# Nanobody interface with the chemotaxis protein CheW

## The starting design

The starting design was a nanobody (VHH) of 118 residues, modelled against the purine-binding chemotaxis protein CheW from a Leptospiraceae bacterium. None of these nanobodies was made or assayed, and every structure and outcome is a computed prediction.

Target sequence: MTRSQYLTFHLGSEDYGIEILNVKEIIQYSGVTNVPRTPDYVLGVINLRGNVVPVLDLLNLFGEDHIRQTKRTCIIIVEIEDAGEAMQAGLIVDEVDEVIGLGPDEIEKAPSFGSGTRTRFIKAMGKLGERFIILLDLTRIIAPDELHVFKDEGGGD

Starting nanobody sequence: QVQLVESGGGLVQAGGSLRLSCAASGSILDINTMGWYRQAPGKQRDFLAVIGRSGRTDYADSVKGRFTISRDNAKNTAYLQMNSLKVEDTAVYYCAALDRGGVPRFYWGQGTQVTVSS

Modelled complex:
């Protein structure tokens, strides 16, 4: 693993990080449009400058209750390239924290065993002093076939 | 609303130096983190350096030892001192900042061109 910069955030009882170069912007949460027959972790969609962007509830994706909204709730807009296609999504989080750098000596591979749905979305664990930061695999989060409905079915059933 | 304005770019000969500035302006700012990135034609944007509120810094390996980031918290301004410039450093240089004054906002500047000639 190479040195990278991460945007950190709080979600539930844990600290998470995503690569800063995949972050497009951070916006205040002000609601979503519900889309029927999407997975539970798809909270809904927003209109971001003419584009329909799914908003994902990561706690629910990890097998927990839905996130509770507060004054600090934000949506982190992310983008990745998967199979030559740009894919955007919003990640609803409890609170954005900071930008940090982590090098190889500060990152450990995610455990190969473990319980729960969350572990399949974890790329690695970062250590910053005594803090542990769960580094997420954005491709596994935002590129699965379930989110294809926003691009191919012409109406998001 | 926060605005980031980069300045200090331009044309310089290889081996020379430039100092870039990124000033954040807006109502009631609490700038947590400021950073510098660059994008050469046809390439993805690359990380260069970041500095936190406490002055803690981090650098990309490609520029460590040649580039120094600093900040003046009173002016909400970050600086990138670039020494021993190479033709490969030619790019548009972008500033980015995380503002935590109120609802967190992440901003990119418009960029400033740096051209290093042989």
């Amino acid at each position: 693993m190479t040195r990278s910069q991460y945007l950190t955030f709080h979600l539930g009882s844990e600290d998470y990080g995503i690569e800063i170069l995949n972050v497009k912007e951070i916006i205040q949460y002000s609601g979503v449009t519900n889309v029927p027959r999407t997975p539970d972790y798809v909270l809904g969609v927003i209109n971001l400058r003419g584009n329909v962007v799914p908003v994902l509830d990561l706690l629910n994706l990890f097998g927990e209750d839905h996130i509770r909204q507060t004054k600090r709730t934000c949506i982190i807009i992310v983008e990745i390239e998967d199979a030559g296609e740009a894919m955007q999504a919003g990640l609803i989080v409890d609170e954005v924290d900071e930008v940090i750098g982590l090098g190889p000596d500060e990152i450990e591979k995610a455990p190969s065993f473990g319980s729960g749905t969350r572990t399949r979305f974890i790329k690695a664990m970062g250590k910053l002093g005594e803090r542990f930061i769960i580094l997420l695999d954005l491709t596994r989060i935002i590129a699965p076939d379930e989110l294809h409905v926003f691009k191919d079915e012409g109406g998001g059933d | 609303q926060v605005q980031l304005v980069e300045s200090g770019g331009g044309l310089v000969q290889a081996g020379g130096s430039l100092r870039l500035s990124c000033a954040a302006s807006g109502s009631i700012l609490d700038i947590n983190t400021m950073g510098w990135y660059r994008q050469a034609p046809g390439k993805q944007r690359d990380f260069l350096a970041v500095i936190g509120r406490s002055g803690r810094t981090d650098y990309a390996d490609s520029v460590k030892g040649r580039f120094t980031i600093s900040r003046d918290n009173a002016k909400n301004t970050a600086y990138l001192q670039m020494n021993s410039l190479k033709v490969e450093d030619t790019a548009v240089y972008y500033c980015a900042a995380l503002d935590r004054g109120g609802v967190p906002r992440f901003y990119w500047g418009q960029g400033t061109q740096v051209t290093v000639s042989s």

Residues are numbered sequentially along each chain, not by an antibody scheme.

The nanobody met CheW with both its CDR loops and its framework. In CDR3, Phe106 rested against target Ile20, Val23 and Ile26, Leu98 against target Glu98 and Val99, Pro104 against target Val96, and Val103 against target Gln28. Thr33 of CDR1 also met target Val99. From the framework, Tyr37 covered target Ile20 and Leu21, and Phe47 lay against target Gln5. Asp58 of CDR2 formed a salt bridge with target Arg3 and a hydrogen bond with target Gln5.

## CDR3 and the nonpolar surface of CheW

The first candidate put leucine in place of Arg105 and glutamine in place of Phe106, both in CDR3, and was a poorer predicted binder than the starting design. Arg105 had only grazed target Ile26, Ile27 and Gln28, whereas Phe106 had been seated on target Ile20, Val23 and Ile26. The candidate could not be placed reliably on CheW. A polar amide is probably a poor match for that hydrocarbon patch, although the two replacements were not separated.

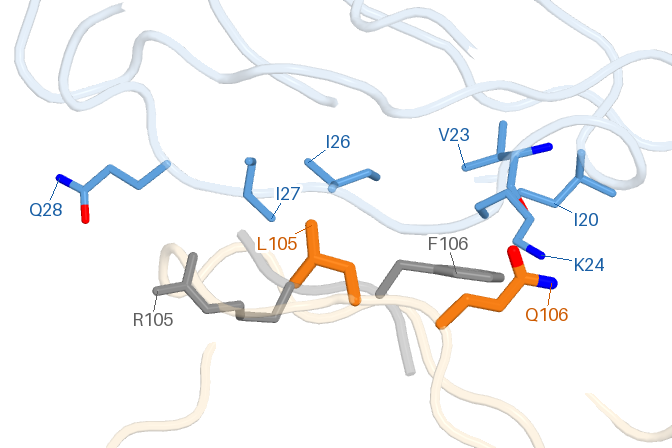
Glutamine in place of Phe106 and leucine in place of Arg105, near target Ile20, Val23, Ile26 and Gln28, with old side chains in gray, new ones in orange and target residues in blue. The close-ups each come from a single predicted structure, whose polar contacts are dashed; the text goes by what most predictions agree on, which may be fewer bonds.

With methionine in place of Phe106 as the only replacement, the modelled interaction got much weaker. No dependable binding arrangement emerged to show what became of the contacts with target Ile20, Val23 and Ile26. Methionine is nonpolar but flexible and has no flat ring, which suggests that hydrophobic character alone was not enough here.

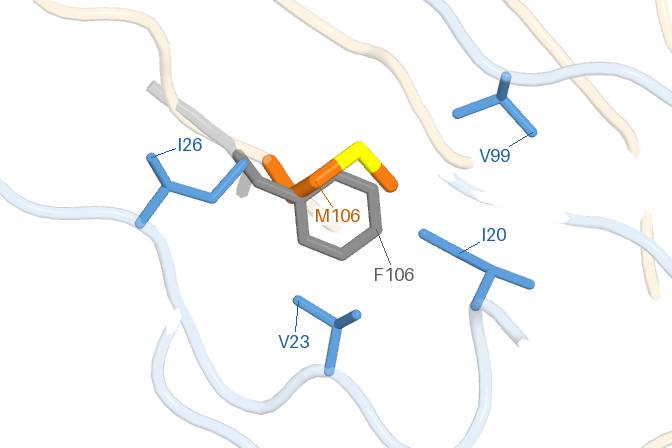
Methionine in place of Phe106, with target Ile20, Val23, Ile26 and Val99.

Methionine in place of Leu98, together with tryptophan in place of Pro104, was computed to be strongly unfavorable. In the starting CDR3, Leu98 had leaned on target Glu98 and Val99, and Pro104 on target Val96. The new complex was too uncertain to read. Exchanging a small, loop-stiffening proline for a bulky indole may have crowded the interface or reshaped the loop, but the methionine could also have contributed.

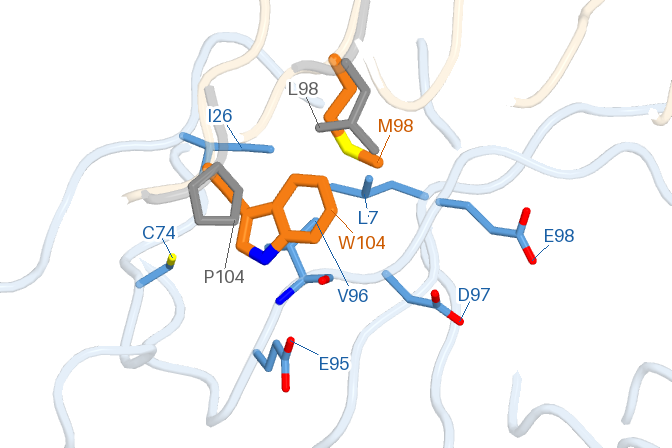
Methionine in place of Leu98 and tryptophan in place of Pro104, with target Leu7, Cys74, Val96 and Glu98.

Leucine in place of Phe106 was expected to reduce affinity. The ring that had covered target Ile20, Val23 and Ile26 was gone, and the nanobody's position became uncertain. Leucine suits an aliphatic patch chemically, so its smaller size and different shape are the likelier explanation.

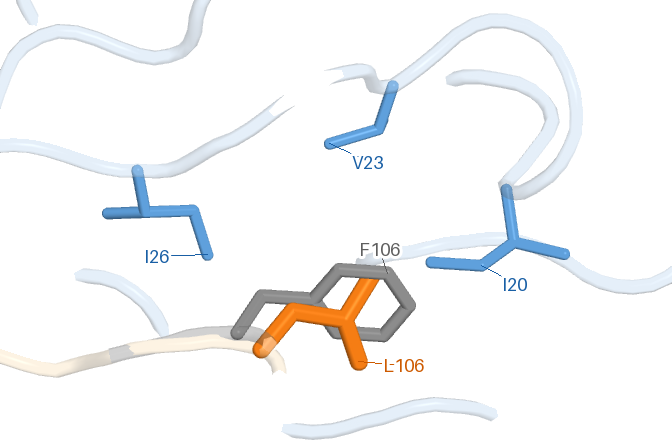
Leucine in place of Phe106, beside target Ile20, Val23 and Ile26.

For lysine in place of Arg56 in CDR2, combined with arginine in place of Leu98 in CDR3, the predicted effect was strongly negative. Arg56 had made no lasting contact, and lysine preserved its charge, so suspicion falls mainly on the loss of the leucine next to target Glu98 and Val99. A long, charged side chain may fit badly in that partly nonpolar space, even with an acid nearby. There was no trustworthy model of the complex to confirm this.

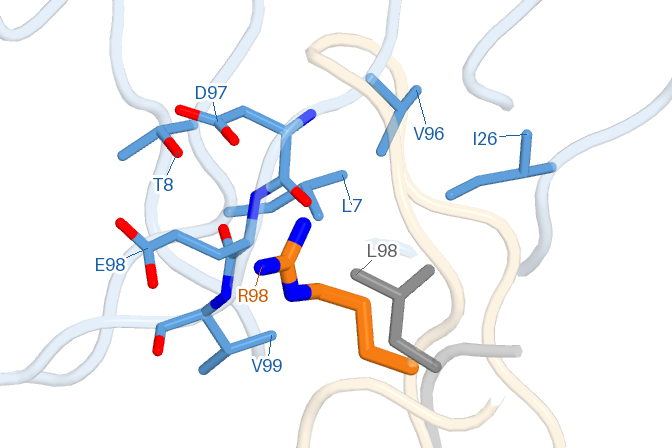
Arginine in place of Leu98, overlaid on the earlier design's pose, with target Leu7, Asp97, Glu98 and Val99.

## CDR2 near target Arg3

The next candidate carried asparagine in place of Asp58 in CDR2 and lysine in place of Gly102 in CDR3, and its modelled interaction was weaker. Asp58 had paired with target Arg3 and hydrogen-bonded to target Gln5, while Gly102 had no regular partner. The new contacts could not be assigned with confidence. Neutral asparagine cannot keep a salt bridge, and losing a glycine can strain a loop, so either replacement might have been responsible.

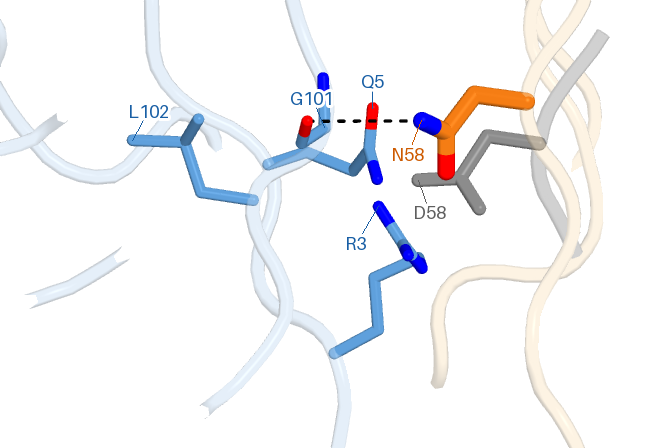
Asparagine in place of Asp58, with target Arg3, Gln5, Gly101 and Leu102.

Asparagine in place of Tyr59 left predicted binding essentially unchanged. Both residues at this CDR2 position only brushed target Arg3, so the aromatic ring apparently added little to the interface. The starting design remained the best design so far.

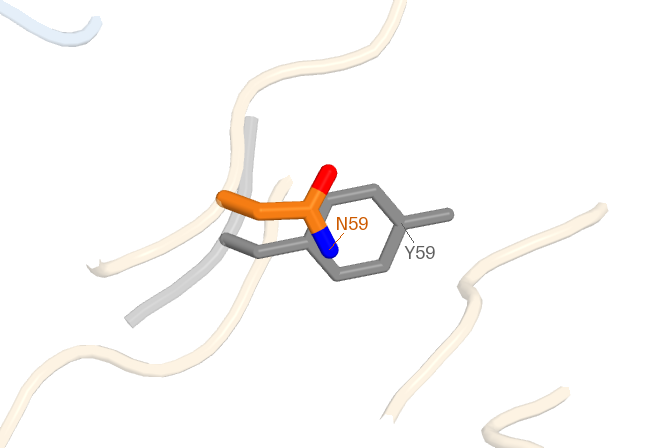
Asparagine in place of Tyr59, with no target residue near enough to be drawn.

## The loops around target Glu98

Histidine in place of Asn32 in CDR1, along with leucine in place of Arg100 in CDR3, gave a much better predicted binder. Asn32 had made only glancing contact with target Glu98 and Val99, whereas His32 settled against Glu98. Arg100 had skimmed target Glu95, Val96 and Asp97, and Leu100 stayed in light contact with Val96 and Asp97. Nanobody Leu98 also gained a contact with target Leu7. A closer fit of the loops may explain the gain, but neither replacement can be credited alone. Both were carried forward in the new best design so far.

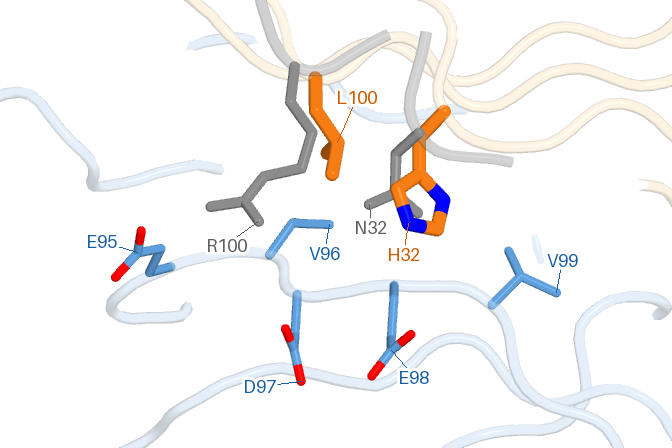
Histidine in place of Asn32 and leucine in place of Arg100, along the target stretch from Glu95 to Val99.

On that background, aspartate in place of Ser54 was computed to be favorable, and it too was kept. Neither residue at this CDR2 position made a persistent contact with CheW, so the contacts do not explain the improvement.

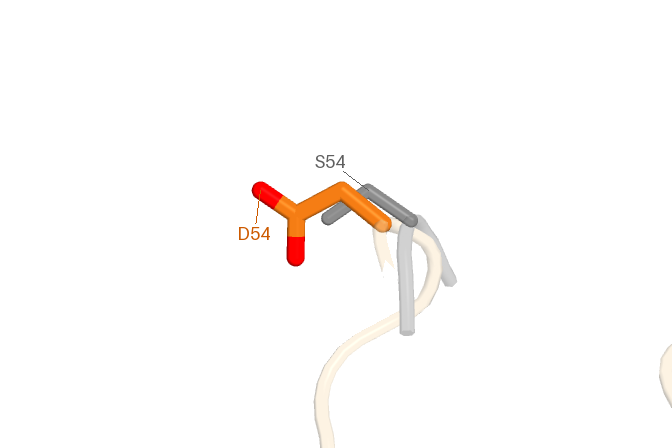
Aspartate in place of Ser54, with no target residue within drawing range.

Lysine in place of Gly52, also in CDR2, was expected to enhance affinity further. Glycine, which has no side chain, had made no steady contact. Lys52 reached across to form a salt bridge with target Glu98 and a hydrogen bond to the backbone of target Val99. Its long arm and positive tip appear well suited to an acid lying beside an accessible backbone carbonyl. This replacement joined the best design so far.

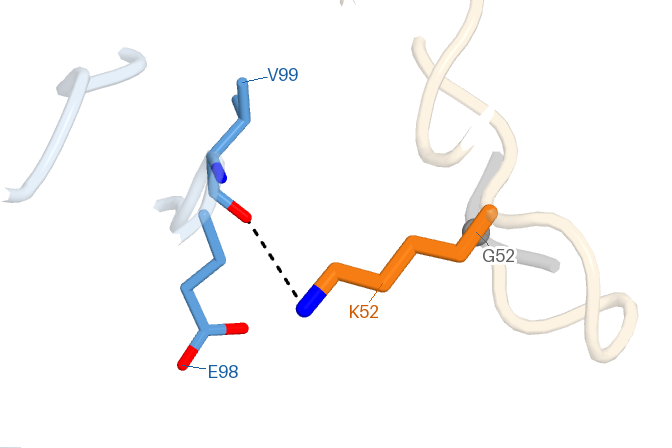
Lysine in place of Gly52, with target Glu98 and Val99.

## CDR2 along target Gln5 and Val99

When phenylalanine was put in place of Lys52, the modelled interaction got weaker. The ring lay against target Val99, but the salt bridge to target Glu98 and the backbone hydrogen bond were lost. Nonpolar contact evidently did not make up for those polar interactions.

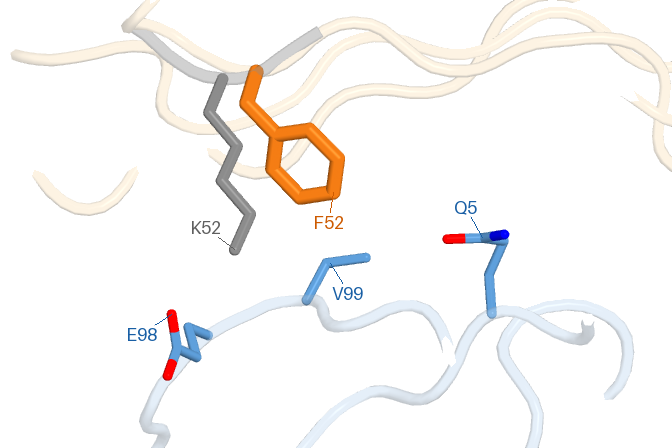
Phenylalanine in place of Lys52, with target Gln5, Glu98 and Val99.

Glutamate in place of Asp58 had a roughly neutral predicted effect. The longer acid no longer nestled against target Arg3, yet it kept both the salt bridge to that residue and the hydrogen bond to target Gln5. The carboxylate therefore seemed to matter more than the exact length of the side chain. Asp58 was retained.

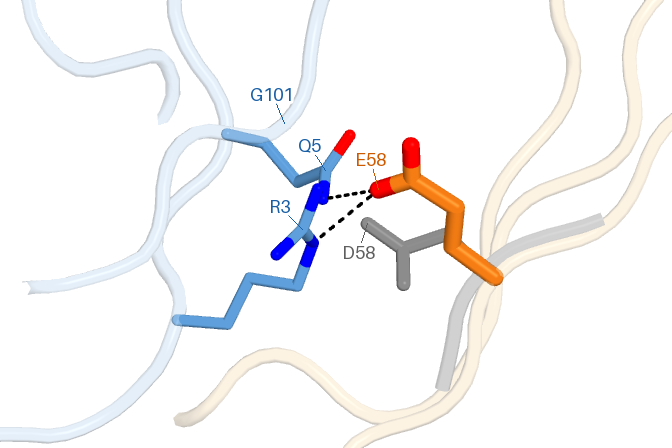
Glutamate in place of Asp58, with target Arg3, Gln5 and Gly101.

The candidate with glutamate in place of Lys52 was a far poorer predicted binder than the best design so far. The lysine's salt bridge and hydrogen bond gave way to a faint contact with target Val99, and nanobody His32 lost its hold on target Glu98. Repulsion between the new acid and target Glu98 would explain why this replacement cost more than the uncharged phenylalanine.

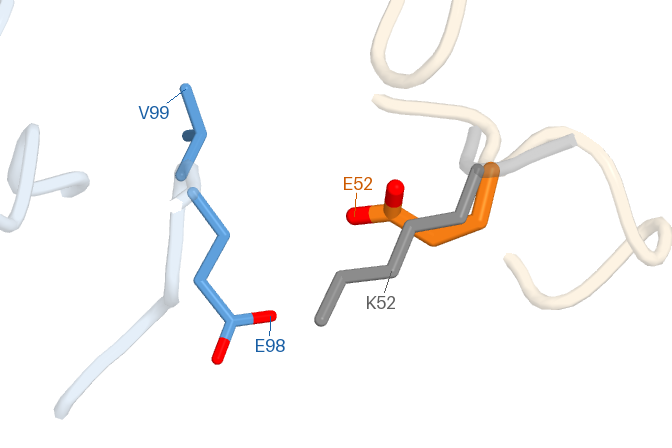
Glutamate in place of Lys52, with target Glu98 and Val99.

## Side chains facing target Ile20, Gln5 and Val99

Arginine in place of Leu98, paired with histidine in place of Phe106, was expected to reduce affinity sharply. In the best design so far, Leu98 contacted target Leu7, Glu98 and Val99, and Phe106 contacted target Ile20, Val23, Glu25 and Ile26. The candidate had no well-defined placement on CheW. Both replacements brought polar groups into largely nonpolar CDR3 contacts, which probably undermined the seating of the loop.

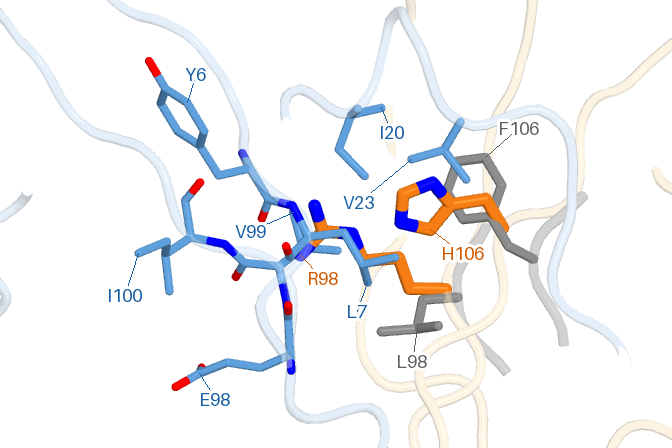
Arginine in place of Leu98 and histidine in place of Phe106, overlaid on the earlier design's pose, with target Leu7, Ile20, Val23, Glu98 and Val99.

Histidine in place of Phe106, taken alone, had a negative predicted effect. His106 still reached target Ile20, Val23 and Ile26 but not Glu25, and Trp108 of the nanobody framework lost its contact with target Ile20. The smaller, more polar ring seemed only a partial substitute for phenylalanine. Because this loss was milder than that of the preceding pair, arginine at nanobody position 98 appears to have added harm of its own.

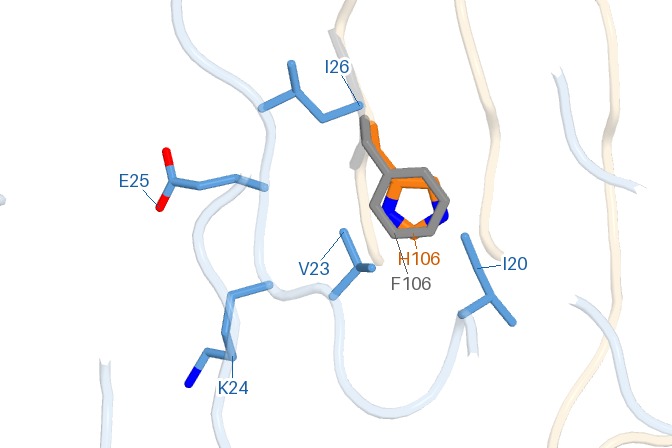
Histidine in place of Phe106, with target Ile20, Val23, Lys24, Glu25 and Ile26.

Leucine in place of Val50, in CDR2, was computed to be unfavorable. Either side chain sat against target Gln5, so the extra bulk found no new partner, while nanobody Trp108 again parted from target Ile20. The larger residue may have nudged the nanobody enough to loosen another part of the interface.

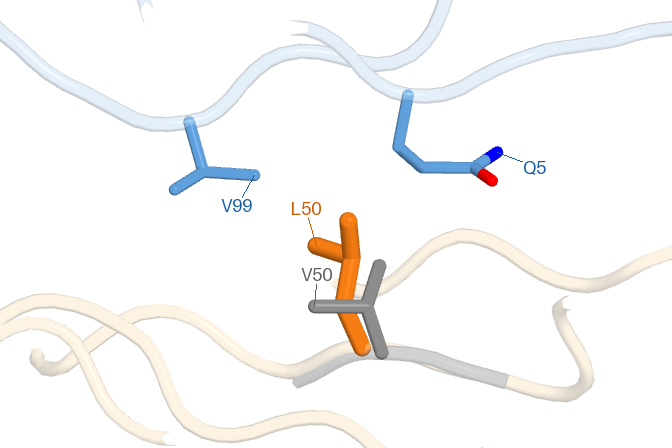
Leucine in place of Val50, with target Gln5 and Val99.

With valine in place of Leu98, the modelled interaction was about as strong as before. The shorter CDR3 side chain kept target Val99 but no longer reached target Leu7 or Glu98. Nanobody His32 also lost contact with target Glu98, while Phe106 picked up target Lys24. Either the lost contacts were dispensable or the rearrangement offset them. Leu98 stayed in the best design so far.

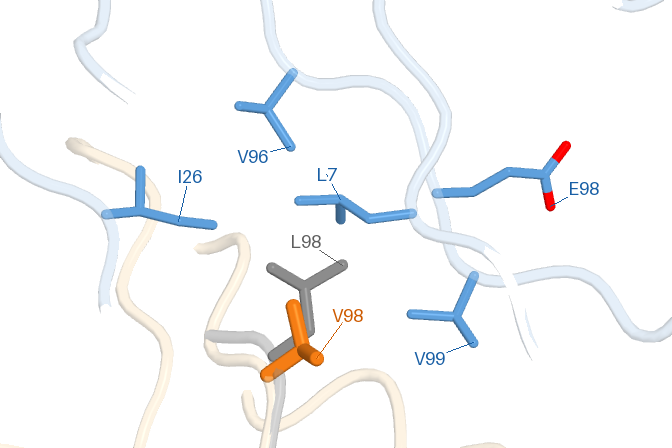
Valine in place of Leu98, with target Leu7, Ile26, Val96, Glu98 and Val99.

Alanine in place of Phe106 made a much poorer predicted binder. Ala106 remained against target Glu25 and Ile26 but fell short of Ile20 and Val23. Farther away, nanobody His32 and Leu98 separated from target Glu98, and nanobody Thr33 from target Val99. This spread of losses suggests that the phenyl ring both filled its own patch and helped hold the other contacts in register.

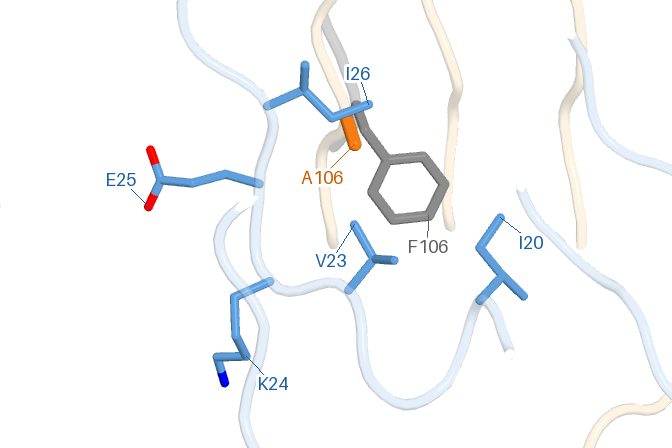
Alanine in place of Phe106, with target Ile20, Val23, Lys24, Glu25 and Ile26.

## The whole interface

The best design overall carried histidine in place of Asn32, lysine in place of Gly52, aspartate in place of Ser54 and leucine in place of Arg100. It was a far better predicted binder than the starting design, and its interface was modelled with confidence.

Final nanobody sequence: QVQLVESGGGLVQAGGSLRLSCAASGSILDIHTMGWYRQAPGKQRDFLAVIKRDGRTDYADSVKGRFTISRDNAKNTAYLQMNSLKVEDTAVYYCAALDLGGVPRFYWGQGTQVTVSS

The main starting contacts persisted, with His32 and Lys52 now engaging target Glu98. Nanobody Pro104 lay against target Cys74 as well as Val96. In the framework, Arg45 met target Leu21, and Trp108 rested on target Ile20, Leu21 and Lys24 while hydrogen-bonding to the backbone of target Val23.

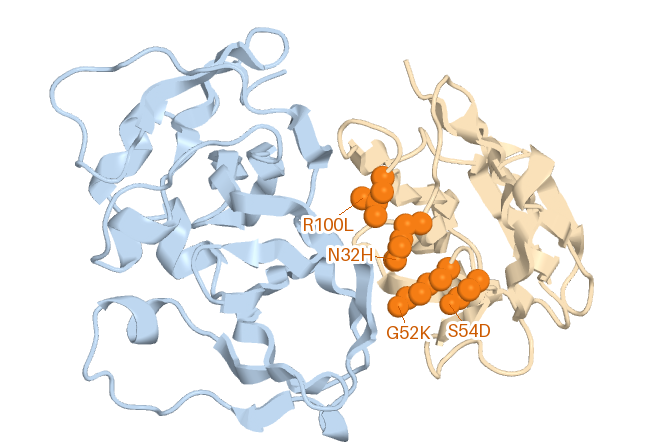
The final complex, with CheW in pale blue, the nanobody in pale orange and the side chains that differ from the start as orange spheres.

## What CheW wants from a binder

The predictions favor a large, nonpolar aromatic ring at nanobody position 106, over target Ile20, Val23 and Ile26. Phenylalanine outperformed every alternative tried, with Tyr37 and Trp108 covering the adjoining surface. At nanobody position 98, facing target Val99, they favor a branched aliphatic residue, either leucine or valine.

Around those contacts, they favor complementary charges: lysine at nanobody position 52 for target Glu98 and the Val99 backbone, and aspartate or glutamate at position 58 for target Arg3 and Gln5. Nanobody His32 and Leu100 are supported only as a pair, and Asp54 is favored without an evident contact to explain it.

The predictions argue against smaller, more flexible or more polar residues at nanobody position 106, arginine at 98, leucine in place of Val50, and phenylalanine or especially glutamate at 52. Tryptophan at 104 and asparagine at 58 also call for caution, although each was examined only alongside another replacement.